# A nanobody interface on an ATP synthase b subunit

The starting design is a nanobody (VHH) that lies across two helices of its target and the loop between them. The target is F0F1-type ATP synthase membrane subunit b/b from Actinomycetes, possibly just one domain of it. Every structure and every verdict on binding here comes from computation, not experiment.

Target sequence: MVSNEPEAEVRAELRQVEEELAELRPQAAQLREQIGERWDAPADPADVATELTAVEEQDAIIASLEARREELLERLGQRGQSGDPGGT

Starting nanobody: QVQLQESGGGSVQPGGSLTLSCAASGYTSSDSPAGWFRQAPGKENEGVAAIRLIDGTATYADSVKGRFTISRDNAKDTVYLRMNSLKPEDTAIYYCASWYYDKETGYLYVYWGQGTQVTVSS

The predicted pose of the binder on its target:
């Protein structure tokens, strides 16, 4: 079935994706920081397995949402901005 | 780009031995820890052993202490898992991983191998 998505539906999905990213990115950063605080200490392999699995799962979800966000932006006909806020 | 490749899996009878290898290519850090993990059908991922590459400090799951030894060869960028006194409950896909935390950027990089099957059965 050919999807005839109105622009409003694409923008609504984009907002949902951006909201999910805004929640997940800080959680992923906090987990990475907790792992980093133990960088130099011996680690129980069970704790390492739990933490690395969680990082990989979070990374996969975030990467999927970022890819979806890019696809939705492409559907809106937007071009990558080439604005130069810092200038030359 | 870091790639990890396991080898050395196979079938063995109870009481037997196997040695797994995890060869790294691409960027590696001499300070990065590495470890071995396993997953049996219908079970969660279990950490088996971990080693700090800089000083060789090793830790083990209770279920494998005294039977398994993790080690490394810096010249080959390879981490090993020597498994002795294998039991049927050791049957699983074994994965190696390496992870690196960059304090300057706050990023944690995690690299997994594709896995190698170990089967212990009579």
């Amino acid at each position: 079935m050919v999807s005839n998505e109105p622009e409003a539906e694409v923008r609504a999905e984009l907002r949902q994706v951006e909201e999910e990213l805004a929640e997940l990115r800080p959680q992923a950063a906090q987990l990475r920081e907790q792992i980093g605080e133990r960088w130099d200490a011996p680690a129980d392999p069970a704790d390492v397995a739990t933490e690395l699995t969680a990082v990989e799962e979070q990374d996969a979800i975030i990467a999927s949402l970022e890819a979806r966000r890019e696809e939705l932006l492409e559907r809106l006909g937007q071009r990558g901005q080439s604005g130069d806020p810092g200038g030359t | 780009q870091v790639q990890l490749q396991e080898s050395g899996g196979g079938s063995v009878q109870p009481g037997g031995s196997l040695t797994l290898s995890c060869a790294a290519s691409g960027y590696t850090s001499s300070d990065s820890p590495a470890g071995w993990f396993r997953q049996a059908p219908g079970k969660e991922n279990e950490g088996v052993a971990a080693i700090r590459l800089i000083d060789g400090t090793a830790t083990y799951a209770d279920s494998v202490k005294g039977r398994f030894t993790i080690s490394r060869d810096n010249a080959k960028d390879t981490v090993y898992l020597r498994m002795n006194s294998l039991k049927p409950e050791d049957t699983a896909i074994y994965y190696c991983a390496s992870w690196y935390y960059d304090k300057e950027t706050g990023y944690l990089y995690v690299y997994w191998g594709q896995g190698t099957q170990v089967t212990v059965s009579s």

Numbering runs sequentially along each chain and follows no antibody scheme.

On the target's first helix, CDR3 residue Leu108 meets Arg32 and Ile35, while Tyr101 covers Gly36. In the target's loop, Trp39 is surrounded by binder Pro33, Tyr100 and Tyr101, and CDR2 follows the chain from Asp40 to Pro45. The second helix presents Val48, Ala49, Leu52, Val55 and Glu56 to a binder surface made of Phe37, Trp99, Leu108, Val110 and Trp112.

Each step makes substitutions in the current lead, the best design so far, and is compared with it.

## CDR2 and the CDR3 face against the helices

Step 1 combines T59F and V110T, for a predicted loss in affinity. In CDR2, Thr59 hydrogen-bonds to the backbone of target Ala43, which a phenylalanine side chain cannot do. In CDR3, threonine puts a hydroxyl where Val110 touches the nonpolar target Leu52. Either could matter, but the variant cannot be placed reliably on the target.

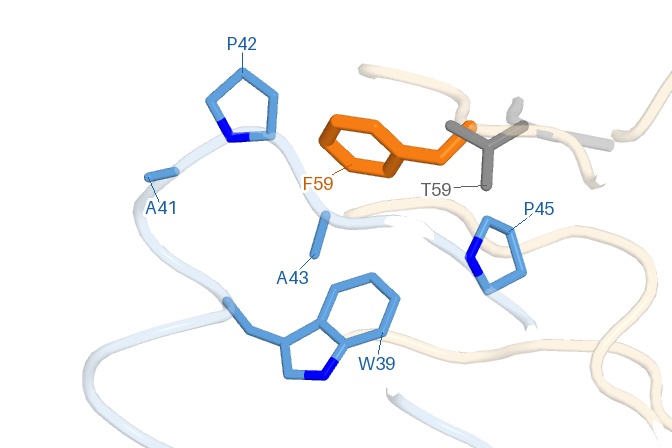
T59F beside target Pro42, Ala43 and Pro45, with the old side chain in gray, the new one in orange and target residues in blue. These views use one predicted model apiece and draw its polar contacts as dashes; only those that persist from model to model count as bonds in the text.

Step 2 sets L108Y against the current lead, and its modelled binding is inferior. Binder Leu108 spans both helices, touching target Arg32, Ile35 and Val55. A rigid aromatic ring may fit this space poorly, though the variant has no dependable pose to confirm it.

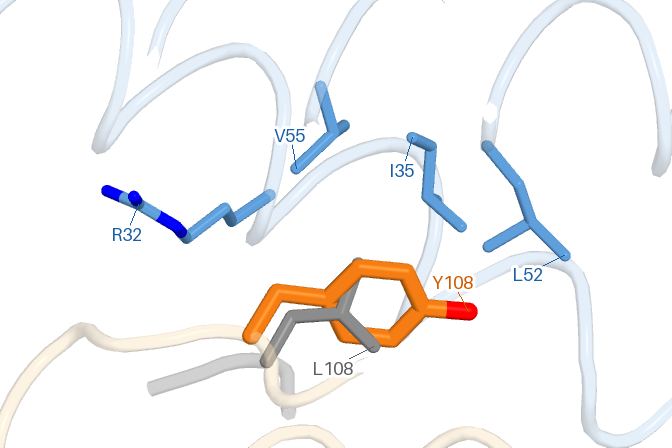
L108Y among target Arg32, Ile35, Leu52 and Val55.

In step 3, T59I with V110L is worth a look because it is predicted to impair binding. Isoleucine lacks the hydroxyl that Thr59 offers target Ala43, and leucine changes the length and branching of the side chain facing target Leu52. The new contacts are uncertain, and the two effects cannot be separated.

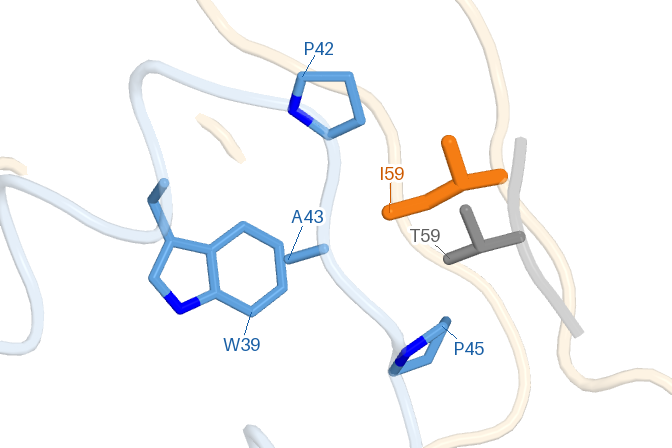
T59I near target Trp39, Pro42, Ala43 and Pro45.

Step 4, L108I with V110A, gives a computed loss in affinity. Position 108 stays hydrophobic with a different shape, while alanine shortens the binder's reach toward target Leu52. Thinner packing is a plausible cause, but no clear binding mode emerges.

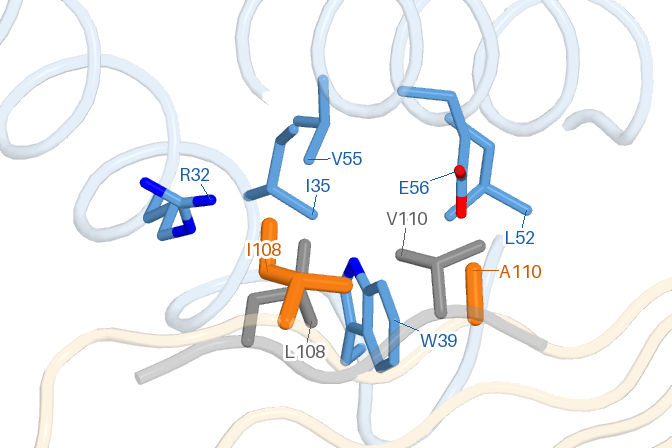
L108I and V110A with target Ile35, Trp39, Leu52 and Val55.

Step 5 compares Y101G plus L108K with the current lead, and predicted binding is inferior. Glycine removes the ring lying on target Gly36 and Trp39, and lysine brings a positive charge near target Arg32. Both look unfavorable, although the variant's position is unresolved.

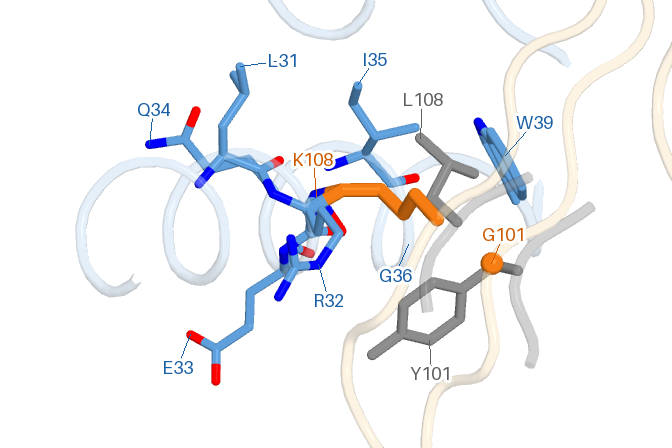
L108K and Y101G with target Arg32, Ile35, Gly36 and Trp39.

L108T, in step 6, is expected to impair binding. Threonine is shorter and more polar than leucine, so it probably covers target Ile35 and Val55 less well. Its own contacts cannot be assigned.

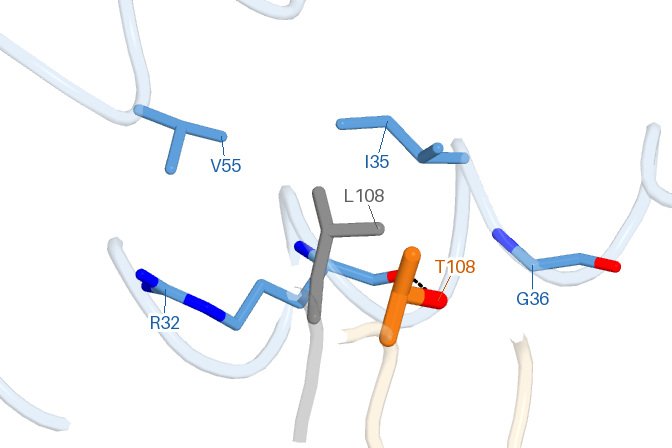
L108T beside target Arg32, Ile35, Gly36 and Val55.

Step 7 pairs Y101Q with L108Q, for a modelled loss in affinity. Flexible polar amides replace the ring against target Trp39 and the hydrocarbon against target Ile35 and Val55. No trustworthy complex results, perhaps because these surfaces need nonpolar cover.

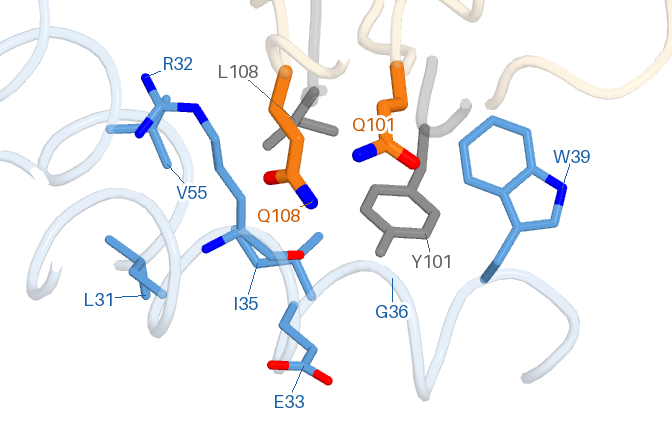
L108Q and Y101Q laid onto the earlier design's pose, near target Arg32, Ile35, Trp39 and Val55.

In step 8, R52K with V110G is set against the current lead, and its computed binding is inferior. CDR2 Arg52 hydrogen-bonds to the backbone of target Asp40, and lysine keeps its charge but not its hydrogen-bonding geometry. Glycine leaves no side chain for target Leu52. The structure is too uncertain to show which matters more.

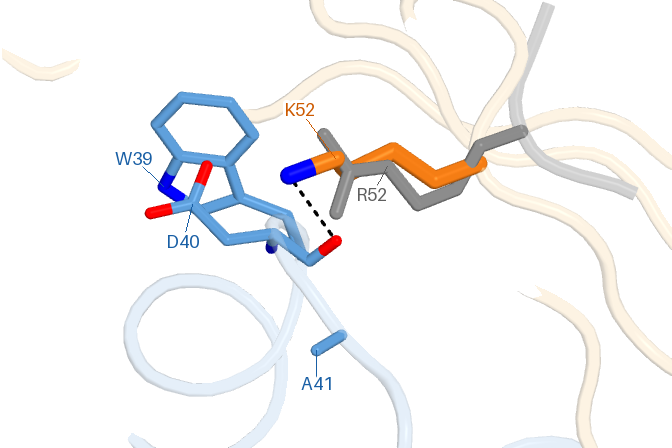
R52K beside target Trp39, Asp40 and Ala41.

## Around target Trp39 and Arg32

Step 9, W99F with Y101T, is predicted to impair binding. Both CDR3 side chains shrink, one against target Val48 and Leu52 and the other against Gly36 and Trp39. Lost aromatic surface may be why the variant finds no settled position. The starting design remains the current lead.

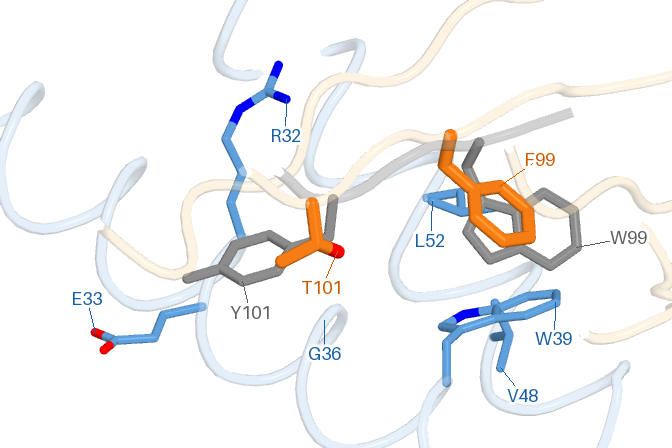
W99F and Y101T with target Gly36, Trp39, Val48 and Leu52.

Step 10 combines P33Y and L108I, for a large predicted gain in affinity. In CDR1, Pro33 only rests against target Trp39, whereas Tyr33 also hydrogen-bonds to its backbone. Ile108 keeps leucine's target partners and reaches Trp39 too. Elsewhere, binder Trp99 now touches target Trp39, binder Tyr101 meets target Glu33, and the backbone of binder Gly106 bonds to target Arg32. Binder Trp112 loses contact with target Leu52.

Fuller enclosure of the target's tryptophan is a likely explanation. Neither substitution is tested alone, and L108I also belongs to the losing pair in step 4, so the credit goes to the combination. Both carry forward in the new lead.

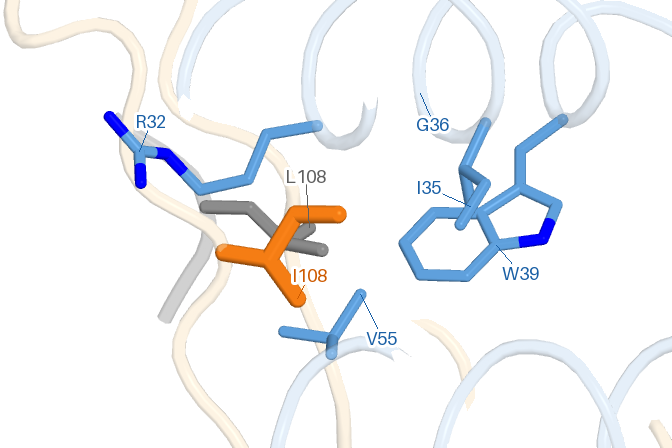
L108I among target Arg32, Ile35, Gly36, Trp39 and Val55.

Step 11 sets Y33W with V110M against this lead, and modelled binding is far inferior. Tryptophan is bulkier than Tyr33 and has no hydroxyl to offer the backbone of target Trp39. Methionine puts a long, flexible chain by target Leu52. With no reliable structure, neither can be singled out.

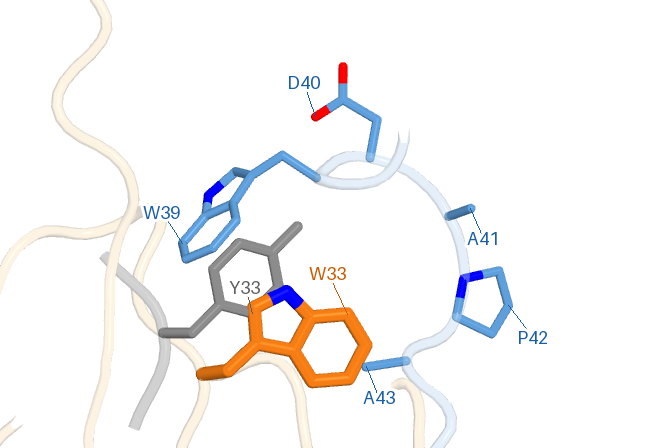
Y33W beside the target loop from Trp39 to Ala43.

Y107R, in step 12, is worth a look because it is predicted to impair binding severely. In the current lead, CDR3 Tyr107 lies against target Arg32. Aromatic rings pair well with arginine, whereas a second arginine may repel it, though the variant's geometry is unresolved.

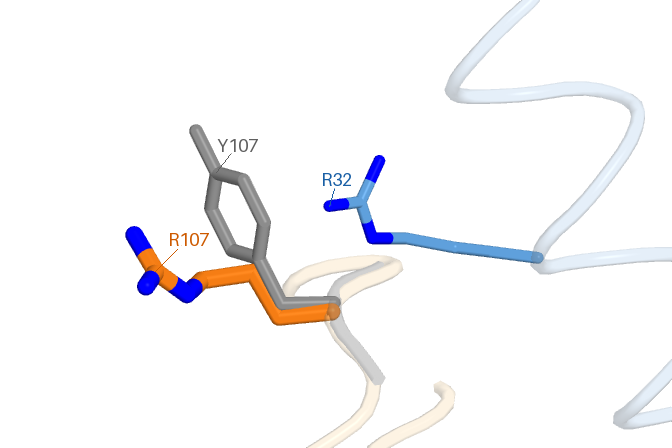
Y107R next to target Arg32.

Step 13, Y101H with K103V, gives a large computed loss in affinity. Histidine offers a smaller ring where Tyr101 spans target Arg32, Glu33, Gly36 and Trp39. Valine cannot keep the salt bridge from CDR3 Lys103 to target Asp40. Both may contribute, and no convincing complex forms.

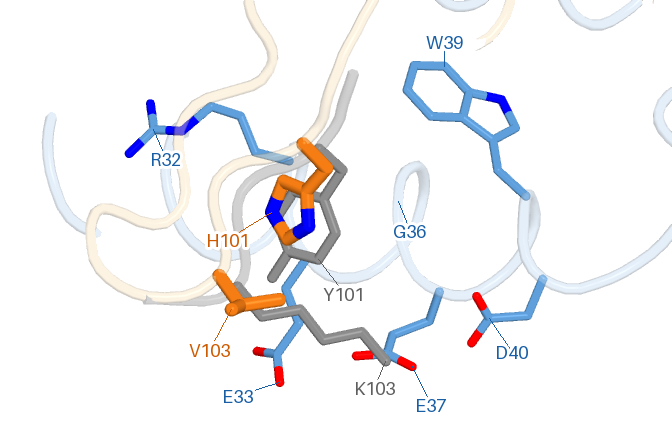
Y101H and K103V laid onto the earlier design's pose, near target Glu33, Gly36, Trp39 and Asp40.

Step 14 compares Y101N alone with the current lead, and predicted binding is far inferior. Target Gly36 has no side chain, leaving a flat patch beside Trp39 that a ring can cover. Asparagine is probably too small and polar for this, although its placement is unknown.

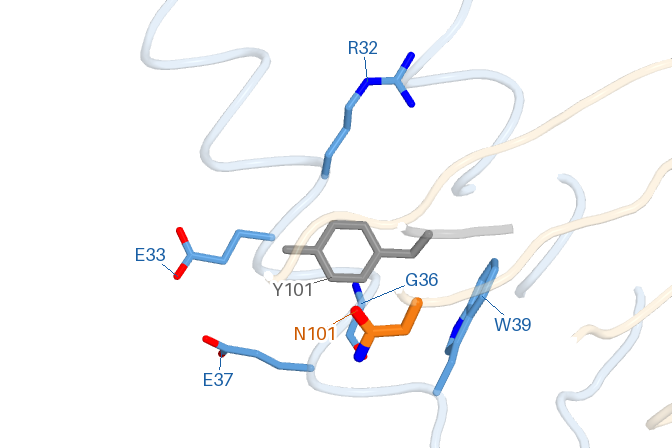
Y101N with target Arg32, Glu33, Gly36 and Trp39.

In step 15, Y101F with G106L is expected to impair binding. Phe101 keeps most of the tyrosine's contacts but loses target Glu33. Leu106 only grazes target Arg32, without the backbone hydrogen bond that glycine makes, and binder Ile108 comes away from target Arg32 and Trp39. Target Asp40 gains a salt bridge with binder Arg52, but also a nearby like charge in binder Asp31. A looser hold on the first helix may explain the result.

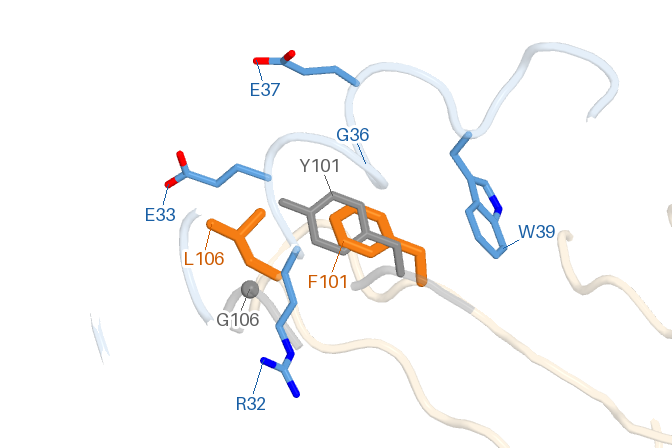
Y101F and G106L with target Arg32, Glu33, Gly36 and Trp39.

## The second helix

Step 16 introduces V110I, for a predicted gain in affinity. Val110 touches only target Leu52, while Ile110 also reaches Val55 and Glu56. Isoleucine keeps valine's branch next to the backbone and adds a carbon, which appears to extend the packing. Leucine and methionine lack that branch, but both come up only in losing pairs, so a shape preference is tentative. V110I joins the current lead.

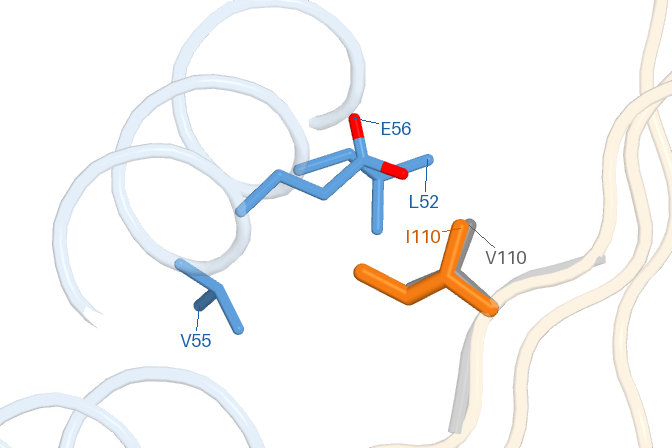
V110I against target Leu52, Val55 and Glu56.

## CDR2 and the loop around target Pro42

Step 17 sets I54R with T57V against the current lead, and modelled binding is about the same. Binder position 54 has no persistent target contact with either side chain. Val57 rests on target Pro42, which Thr57 no longer touches steadily in this lead, and binder Arg52 gains a hydrogen bond to the backbone of target Asp40. These contacts bring no clear advantage, and the pair is not kept.

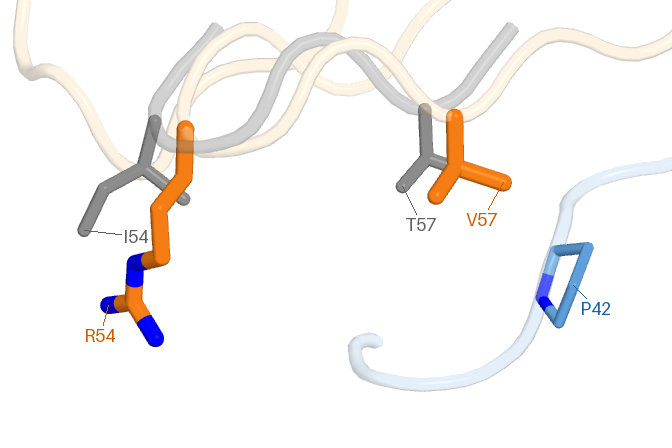
T57V and I54R with target Pro42.

In step 18, T59F with G106Q leaves predicted binding essentially unmoved. Phe59 still lies on target Pro42, Ala43 and Pro45 but gives up the hydrogen bond to Ala43. Gln106 preserves the backbone bond to target Arg32, so that bond does not require glycine. Binder Asp31 gains a hydrogen bond to target Trp39 while approaching the like-charged Asp40. These effects may cancel, and the lead is unchanged.

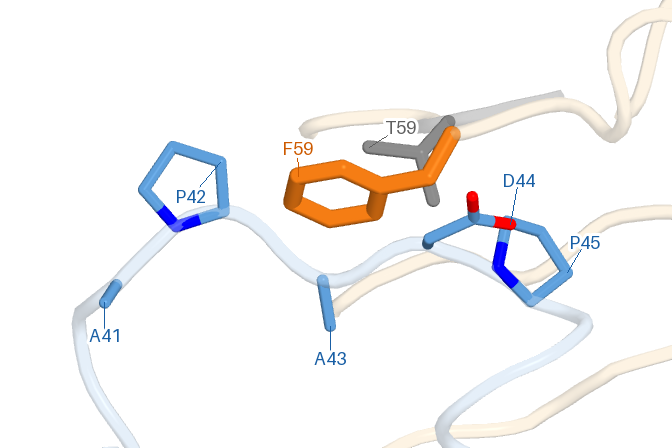
T59F along target residues Ala41 to Pro45.

Step 19 combines A34M and T57V, for a computed gain in affinity. Val57 again puts a nonpolar side chain on target Pro42, and binder Arg52 again bonds to the backbone of target Asp40. CDR1 position 34 has no lasting contact with the target before or after. Since step 17 gains the same contacts without benefit, they do not explain the result alone. Met34 may act indirectly, or I54R may offset a benefit in that earlier pair. A34M and T57V are both kept.

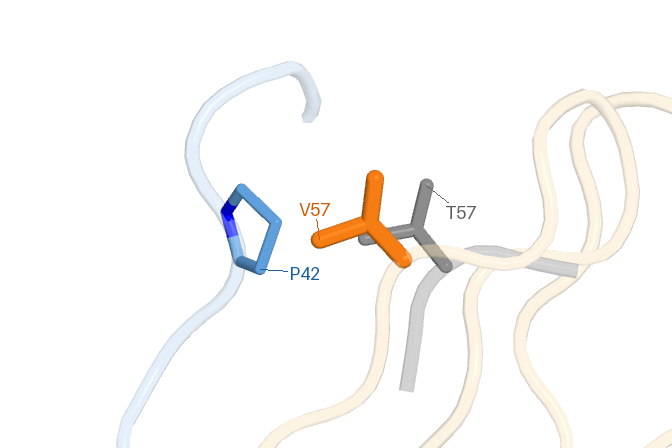
T57V against target Pro42.

## The whole interface

The best design overall carries P33Y, A34M, T57V, L108I and V110I. It has a confidently modelled interface and is predicted to bind far better than the starting nanobody.

Final nanobody: QVQLQESGGGSVQPGGSLTLSCAASGYTSSDSYMGWFRQAPGKENEGVAAIRLIDGVATYADSVKGRFTISRDNAKDTVYLRMNSLKPEDTAIYYCASWYYDKETGYIYIYWGQGTQVTVSS

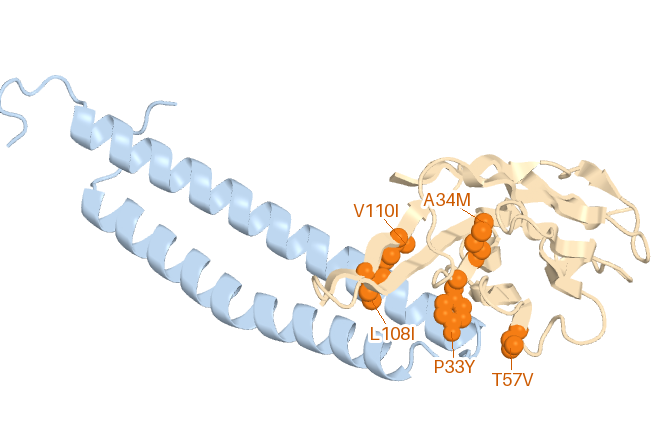
The final complex, with the target in pale blue, the binder in pale orange and side chains that differ from the start as orange spheres.

The predictions favor a binder that surrounds target Trp39 with aromatic side chains: Tyr33, which also bonds to its backbone, Trp99, and Tyr101 lying over target Gly36. At target Arg32, they favor a ring at binder position 107 and a backbone hydrogen bond from position 106. The helices suit branched hydrophobic residues, with isoleucine at binder positions 108 and 110, supported by framework Phe37 and Trp112. Along the loop, the favored design uses binder Arg52 and Thr59 to bond to the target backbone and Val57 to cover target Pro42, although position 59 tolerates phenylalanine in one pairing.

The predictions argue most directly against asparagine at binder position 101, arginine at 107, and tyrosine or threonine at 108. With less certainty, because the evidence comes from paired substitutions, they also discourage shrinking position 99 or 110, enlarging Tyr33 to tryptophan, and removing the charge of Lys103.